The starting design is a 123-residue nanobody modelled with all three CDR loops against a mostly helical surface of its target, an HTH arsR-type domain-containing protein from Bacteria candidate phyla. Every structure and outcome described here is computed, and no affinity has been measured. Residues are numbered sequentially along each chain, without an antibody numbering scheme.

Target sequence: MNNLQLHEQYLKVLASKKRLHILLYLRRNKLATVNELADAIDLKKQATSKHLRILRLAKIVKPNKKGLFVKYRLALPQEKMVRQVLSVIQ

Starting nanobody: QVQLVESGGGLVQAGGSLRLSCAASGSIHNILREGWYRQAPGKERELVAAISVFDDIKYADSVKGRFTISRDNAKNTVYLQMNSLKPEDTAVYYCNFRQRNRNYPGGSVITYWGKGTPVTVSS

This is the structural model for those sequences.
Amino acid sequence: MNNLQLHEQYLKVLASKKRLHILLYLRRNKLATVNELADAIDLKKQATSKHLRILRLAKIVKPNKKGLFVKYRLALPQEKMVRQVLSVIQ
Amino acid sequence: QVQLVESGGGLVQAGGSLRLSCAASGSIHNILREGWYRQAPGKERELVAAISVFDDIKYADSVKGRFTISRDNAKNTVYLQMNSLKPEDTAVYYCNFRQRNRNYPGGSVITYWGKGTPVTVSS
């Protein structure tokens, strides 16, 4: 995948108000379950999980099992384009 | 624990207005979503309006254009301005807070309900 194709892929993933809100929430709170995120972005759990899958497949977020529940966090190291976008939208 | 106290309900004529308030007290932290629900006798409790931590607002179709949700984060209070009231708006109105569960194991969200404030709209 060339550099422009990779940039396009990240831009497509980030082109969602709901996904940007998930990323902002995770930056502020570090870890969150699907239920927390669903309430924060005002979506049902299933729809929120679909957004998280998109972010996870792009390696922007990572699942982390804590006891009986899966909590998500921002991936580290984070891609430069994602870091730049998050710094601008705060 | 969080306690919710609704106020501002009562009897009003059709076409009138009421402003509901819901004040939250106690262990308030990462509030995720605040809202108003209503329940008429013999019916299921239904969402009226909600506002998320990111200020995204949702209304039931039956109240759009007539009701406005707002909040004051400094006072931990959510409001519902109800204009152009109709007899079908008669219900007990409940406020609802959802916040992050700081108790780790499984609970990620805690839901709190107020005791309700009755609203009667006469024709």

In CDR1, Asn30 hydrogen-bonds to target Asn29, Leu32 rests on target Tyr25, Glu36, Asp39 and Ala40, and Arg33 pairs with target Asp42. In CDR2, Val53 and Phe54 meet the helices around target Ala40, while Asp56 and Lys58 form salt bridges. In CDR3, Arg98 and Arg100 pair with target Asp39 and Glu36, respectively, and Ser108 and Val109 lie near target Glu36. Each variant is made from, and compared with, the best design so far, called the baseline. All substitutions are in the nanobody.

The first variant carries F54V, in CDR2, where Phe54 packs against target His21, Leu24, Tyr25, Ala40 and Ile41. Predicted binding is reduced, and the baseline stands. The variant has no reliably modelled position on the target. Valine is hydrophobic but probably too short to span this largely nonpolar patch.

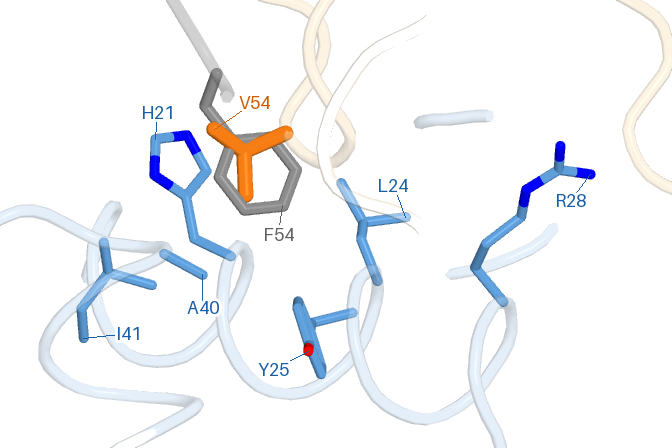
F54V, with the old side chain in gray, the new one in orange, and target His21, Leu24, Tyr25, Arg28, Ala40 and Ile41 in blue. Throughout, dashed lines are the polar contacts of just the one model drawn; only those that persist from model to model count as bonds in the text.

S52T alters a CDR2 serine that only grazes target Asp39, Ala40 and Asp42. This variant comes out ahead in the prediction and becomes the baseline. Thr52 packs against Ala40 and Asp42, plausibly because its extra methyl group fills a small space while the hydroxyl is retained. Elsewhere, nanobody Pro105 reaches target Phe69, and nanobody Asp56 loses its salt bridge to target Lys18.

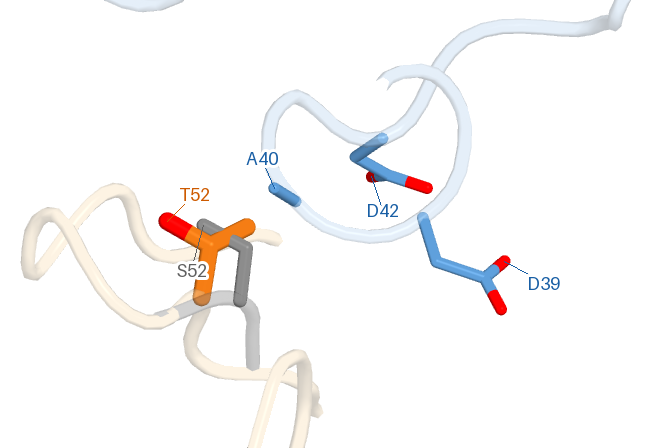
S52T beside target Asp39, Ala40 and Asp42.

T52A replaces the threonine now lying against target Ala40 and Asp42. The result is a much poorer predicted binder, and Thr52 stays. No dependable pose emerges. Alanine lacks both the branch of threonine and the hydroxyl it shares with serine, so lost packing or lost hydrogen bonding could be responsible.

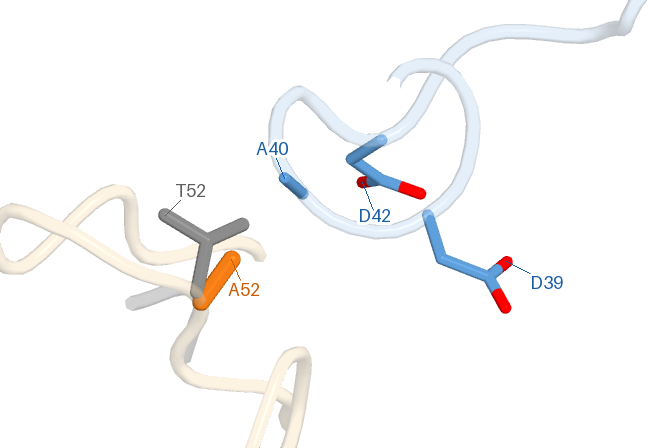
T52A laid onto the baseline pose, with target Asp39, Ala40 and Asp42.

In CDR3, Y104R exchanges a tyrosine that has no persistent contact with the target. Predicted binding is essentially unchanged, and the substitution is not kept. Arg104 finds no lasting partner either, which probably explains why the added charge matters so little.

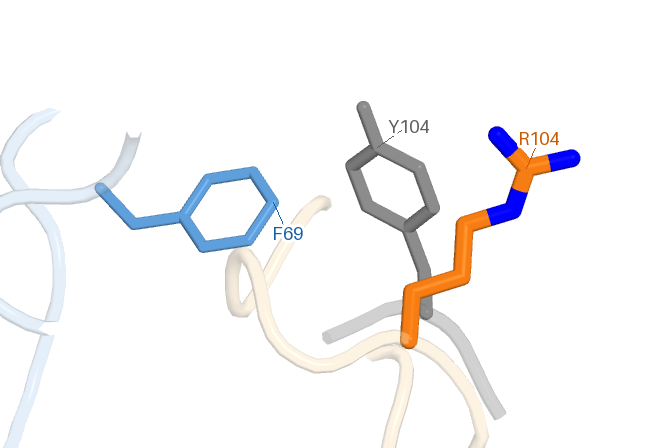
Y104R, shown with target Phe69.

F54I puts isoleucine in place of the ring that sits on target His21, Leu24, Tyr25 and Ala40. The variant falls far behind in the prediction and is dropped. Its placement on the target is uncertain. Together with the valine result, this suggests that a branched aliphatic group cannot stand in for a broad, flat ring.

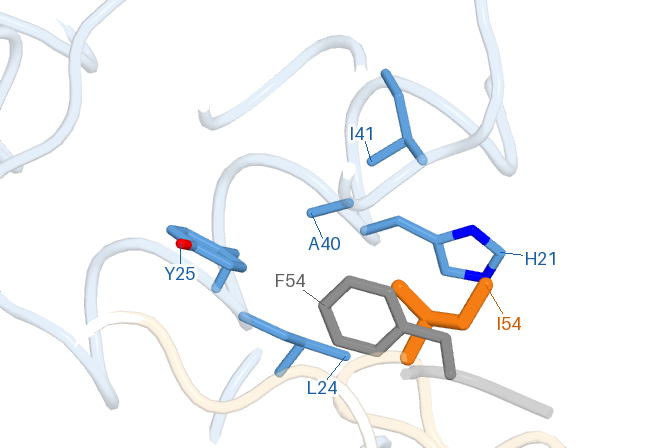
F54I among target His21, Leu24, Tyr25, Ala40 and Ile41.

R98P changes the CDR3 arginine that forms a salt bridge with target Asp39. This is a poorer predicted binder, so Arg98 remains. The complex cannot be modelled with confidence. Proline removes the positive charge and also restricts the backbone near the base of the loop, and either effect could account for the loss.

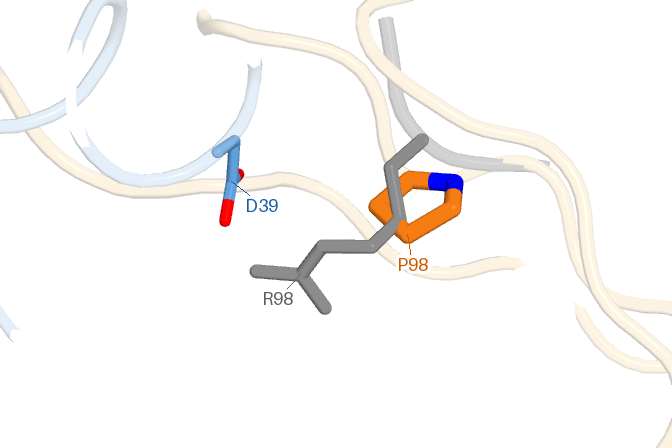
R98P laid onto the baseline pose, with target Asp39.

With F54S, serine replaces the phenylalanine covering target His21, Leu24, Tyr25 and Ala40. Predicted binding is sharply reduced, and the baseline is retained. Again there is no trustworthy pose. A small polar side chain would presumably leave most of the patch uncovered.

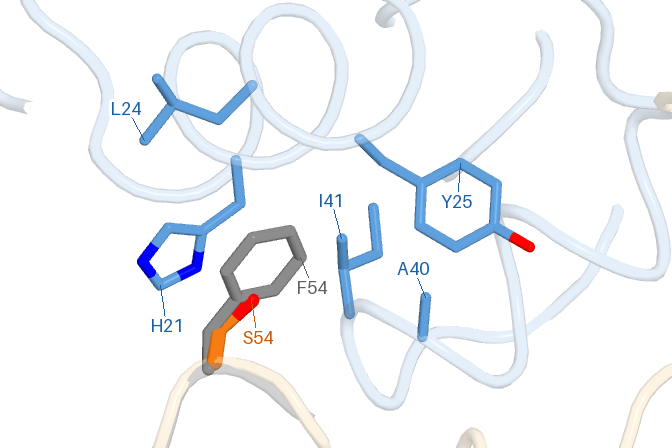
F54S laid onto the baseline pose, with target His21, Leu24, Tyr25, Ala40 and Ile41.

The next variant combines D56L in CDR2 with S108D in CDR3. Asp56 forms a salt bridge with target Lys17 and a hydrogen bond with His21, whereas Ser108 just brushes target Glu36. Predicted binding is improved, and both substitutions enter the baseline. Leu56 packs on target His21 and Ile41. Asp108 hydrogen-bonds to target Thr33 and Asn35 and packs against them and Phe69. Nanobody Thr52 also gains a hydrogen bond to the backbone of target Ala40, and Phe54 regains target Ile41. In exchange, nanobody Leu32, Pro105 and Gly107 lose contacts with target Ala40, Phe69 and Thr33, respectively. The gain could come from nonpolar packing at 56, polar contacts at 108, or both.

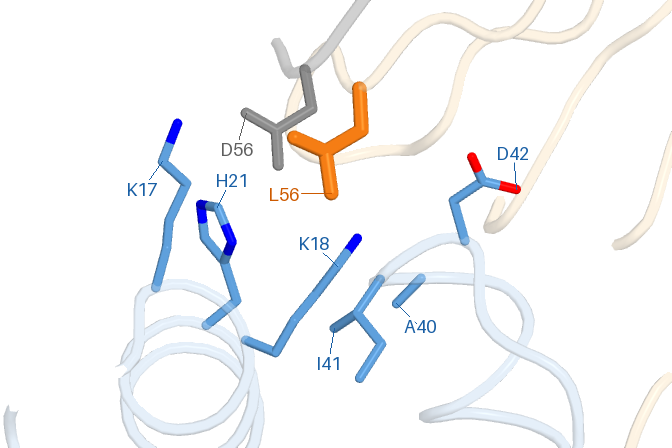
D56L with target Lys17, Lys18, His21, Ala40, Ile41 and Asp42.

V53F and D108S are then made together. Val53, in CDR2, rests on target Ala40, and Asp108 engages target Thr33, Asn35 and Phe69. The pair comes out well behind in the prediction, and neither is kept. Phe53 reaches target Tyr25 and Arg28 as well as Ala40, but its neighbor Phe54 loses Ala40, and Ser108 retains only a glancing contact with Thr33. The new ring may crowd Phe54, although this cannot be separated from the loss of the aspartate.

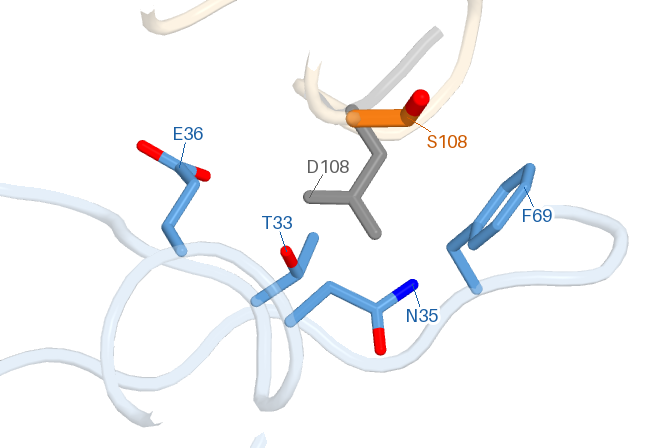
D108S with target Thr33, Asn35, Glu36 and Phe69.

Another variant pairs Y104I with D108S. In this baseline Tyr104 packs against target Lys71, while Asp108 meets target Thr33, Asn35 and Phe69. Predicted binding is reduced, leaving the baseline as it is. Neither Ile104 nor Ser108 holds a stable contact, though the backbone of nanobody Pro105 gains a hydrogen bond to Lys71. Both variants that restore Ser108 fare worse, which is consistent with a useful role for aspartate, but each carries a second substitution.

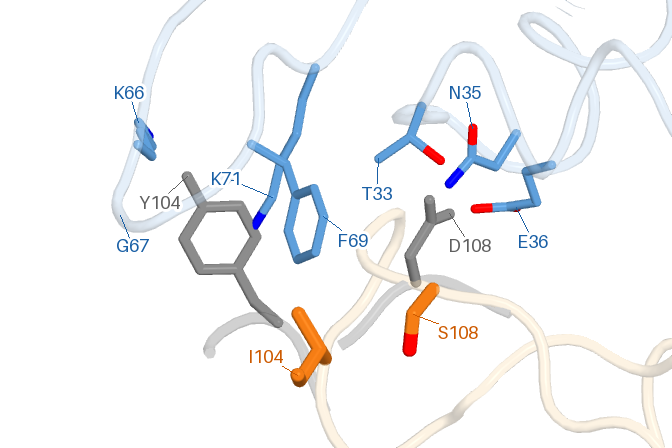
D108S and Y104I with target Thr33, Asn35, Glu36, Lys66, Gly67, Phe69 and Lys71.

F54W enlarges the ring that contacts target His21, Leu24, Tyr25, Ala40 and Ile41. It makes a far poorer predicted binder, and Phe54 is retained. Trp54 still meets His21, Leu24 and Tyr25 and adds target Arg28, but it leaves Ala40 and Ile41. The indole seems too large to sit as phenylalanine does, so the site appears to select for shape as well as aromatic character.

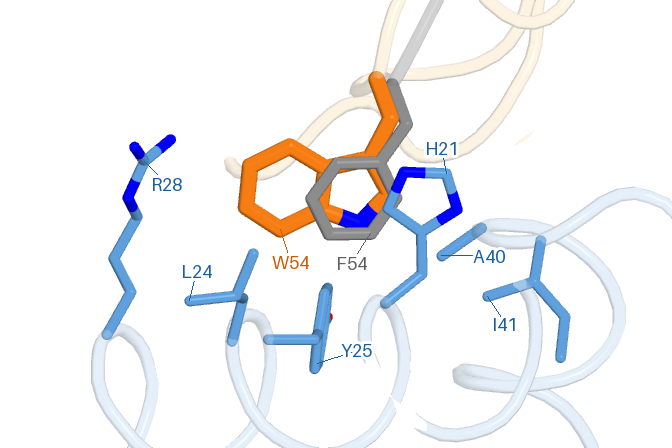
F54W among target His21, Leu24, Tyr25, Arg28, Ala40 and Ile41.

T52S reverts the threonine that hydrogen-bonds to the backbone of target Ala40 and packs on Ala40 and Asp42. The variant comes out about level in the prediction, so Thr52 stays. Ser52 keeps the hydrogen bond and the packing on Ala40, giving up only Asp42. Given the alanine result, the hydroxyl is probably the main requirement. The methyl group that helped earlier adds little in this background.

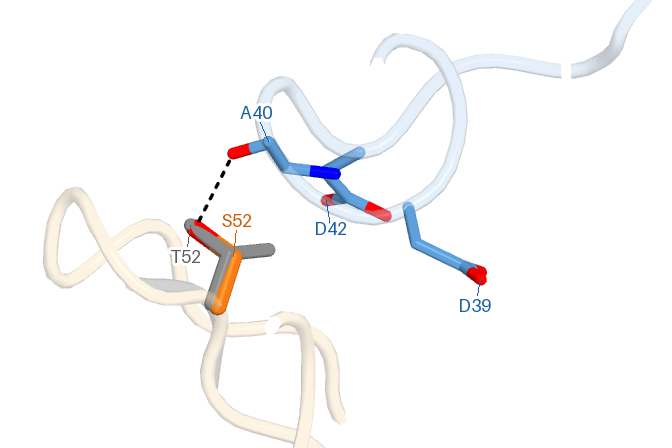
T52S beside target Asp39, Ala40 and Asp42.

K58L replaces the CDR2 lysine that lies against target Asp42 and forms a salt bridge with it. Predicted binding is greatly reduced, and the substitution is discarded. Leu58 scarcely reaches Asp42. Being shorter and uncharged, it likely leaves the carboxylate without a close partner.

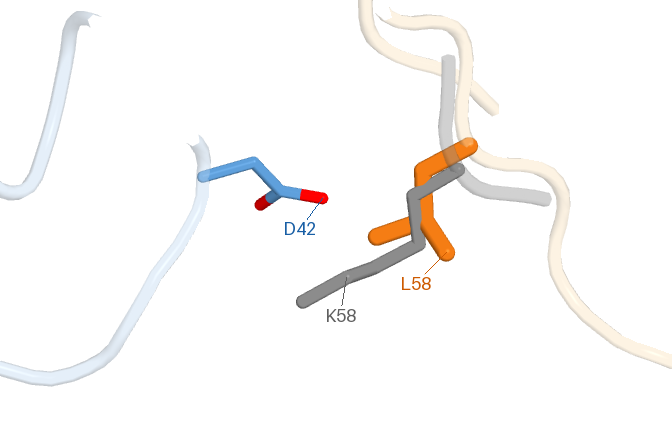
K58L with target Asp42.

L56Y changes the leucine that rests on target His21 and Ile41. The variant comes out far ahead in the prediction and is adopted as the baseline. Tyr56 keeps both contacts, extends to target Lys17, Lys18 and Asp42, and hydrogen-bonds to His21. Tyrosine probably suits this mixed surface because its ring can pack against isoleucine and the aliphatic parts of lysines while its hydroxyl offers a polar partner.

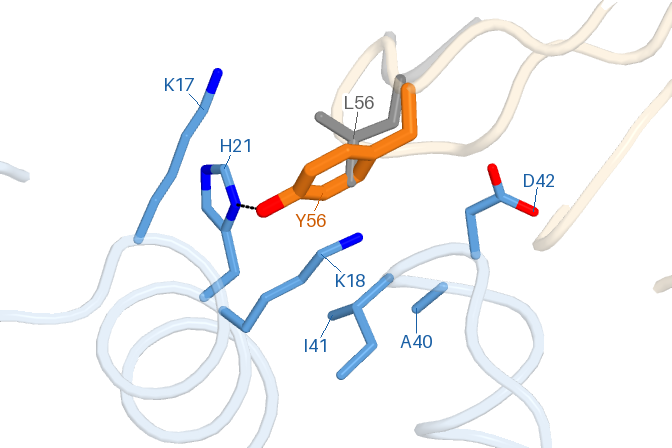
L56Y with target Lys17, Lys18, His21, Ala40, Ile41 and Asp42.

Y56T substitutes threonine for the tyrosine spanning target Lys17, Lys18, His21, Ile41 and Asp42. This is a much poorer predicted binder, and Tyr56 remains. Thr56 makes only marginal contact with Lys18 and His21, and a regained salt bridge from nanobody Arg33 to target Asp42 does not compensate. A hydroxyl without the ring's reach and area appears insufficient.

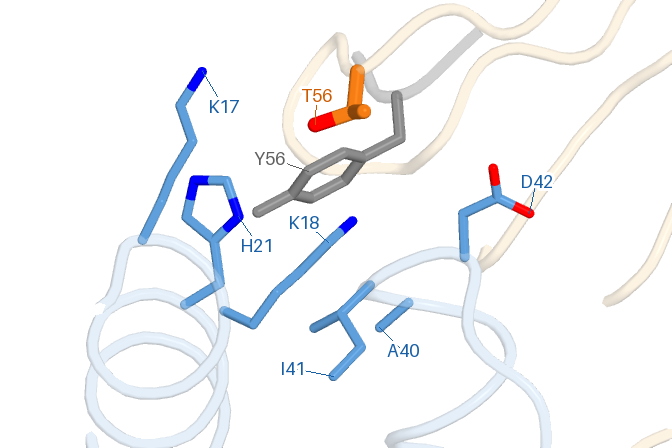
Y56T with target Lys17, Lys18, His21, Ala40, Ile41 and Asp42.

Y56T is also combined with G106K. Tyr56 covers the same target surface from Lys17 and Lys18 to Asp42, while Gly106, in CDR3, only skims target Lys71. The variant comes out behind in the prediction and is not carried forward. Thr56 again barely reaches Lys18 and His21, and Lys106 has no consistent partner. Nanobody Arg33 gains a salt bridge to target Asp42 as Lys58 loses its own. Removing the tyrosine is the likely cause of the decline, but the contacts do not explain why it is milder than with Y56T alone.

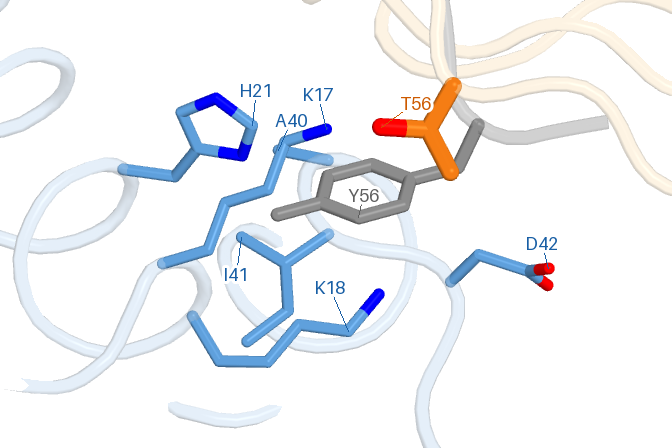
Y56T in the double variant, with target Lys17, Lys18, His21, Ala40, Ile41 and Asp42.

The best design overall carries S52T, D56Y (reached through leucine) and S108D. It is a far better predicted binder than the starting nanobody, and its interface is modelled with confidence.

Final nanobody: QVQLVESGGGLVQAGGSLRLSCAASGSIHNILREGWYRQAPGKERELVAAITVFDYIKYADSVKGRFTISRDNAKNTVYLQMNSLKPEDTAVYYCNFRQRNRNYPGGDVITYWGKGTPVTVSS

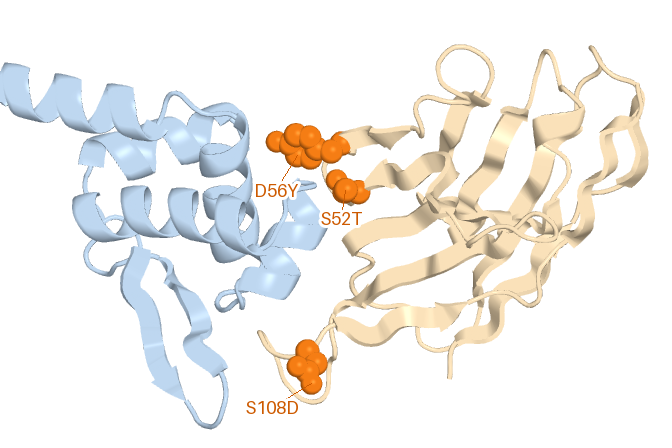
The whole final complex, with the target in pale blue, the nanobody in pale orange, and side chains that differ from the start as orange spheres.

For this target, the predictions favor an interface centered on CDR2. Position 54 calls for phenylalanine against target His21, Leu24, Tyr25, Ala40 and Ile41. Position 56 does best with tyrosine, which packs broadly and hydrogen-bonds to target His21. Position 52 suits a small hydroxyl-bearing residue, threonine or serine, beside the backbone of target Ala40, and position 58 favors lysine opposite target Asp42.

In CDR3, the predictions support keeping Arg98 opposite target Asp39. Asp108 is reasonable to retain, although it is never tested alone and in the final model packs on target Phe69 without its earlier hydrogen bonds. Nanobody Asn30, Leu32, Arg100 and Val109 contact the target in both the starting and final designs but are never varied. The changes to avoid, on this computed evidence, are smaller side chains or tryptophan at 54, threonine at 56, alanine at 52, leucine at 58 and proline at 98. Phenylalanine at 53 is also suspect, and positive charge added at 104, out of steady reach of the target, brings no predicted benefit.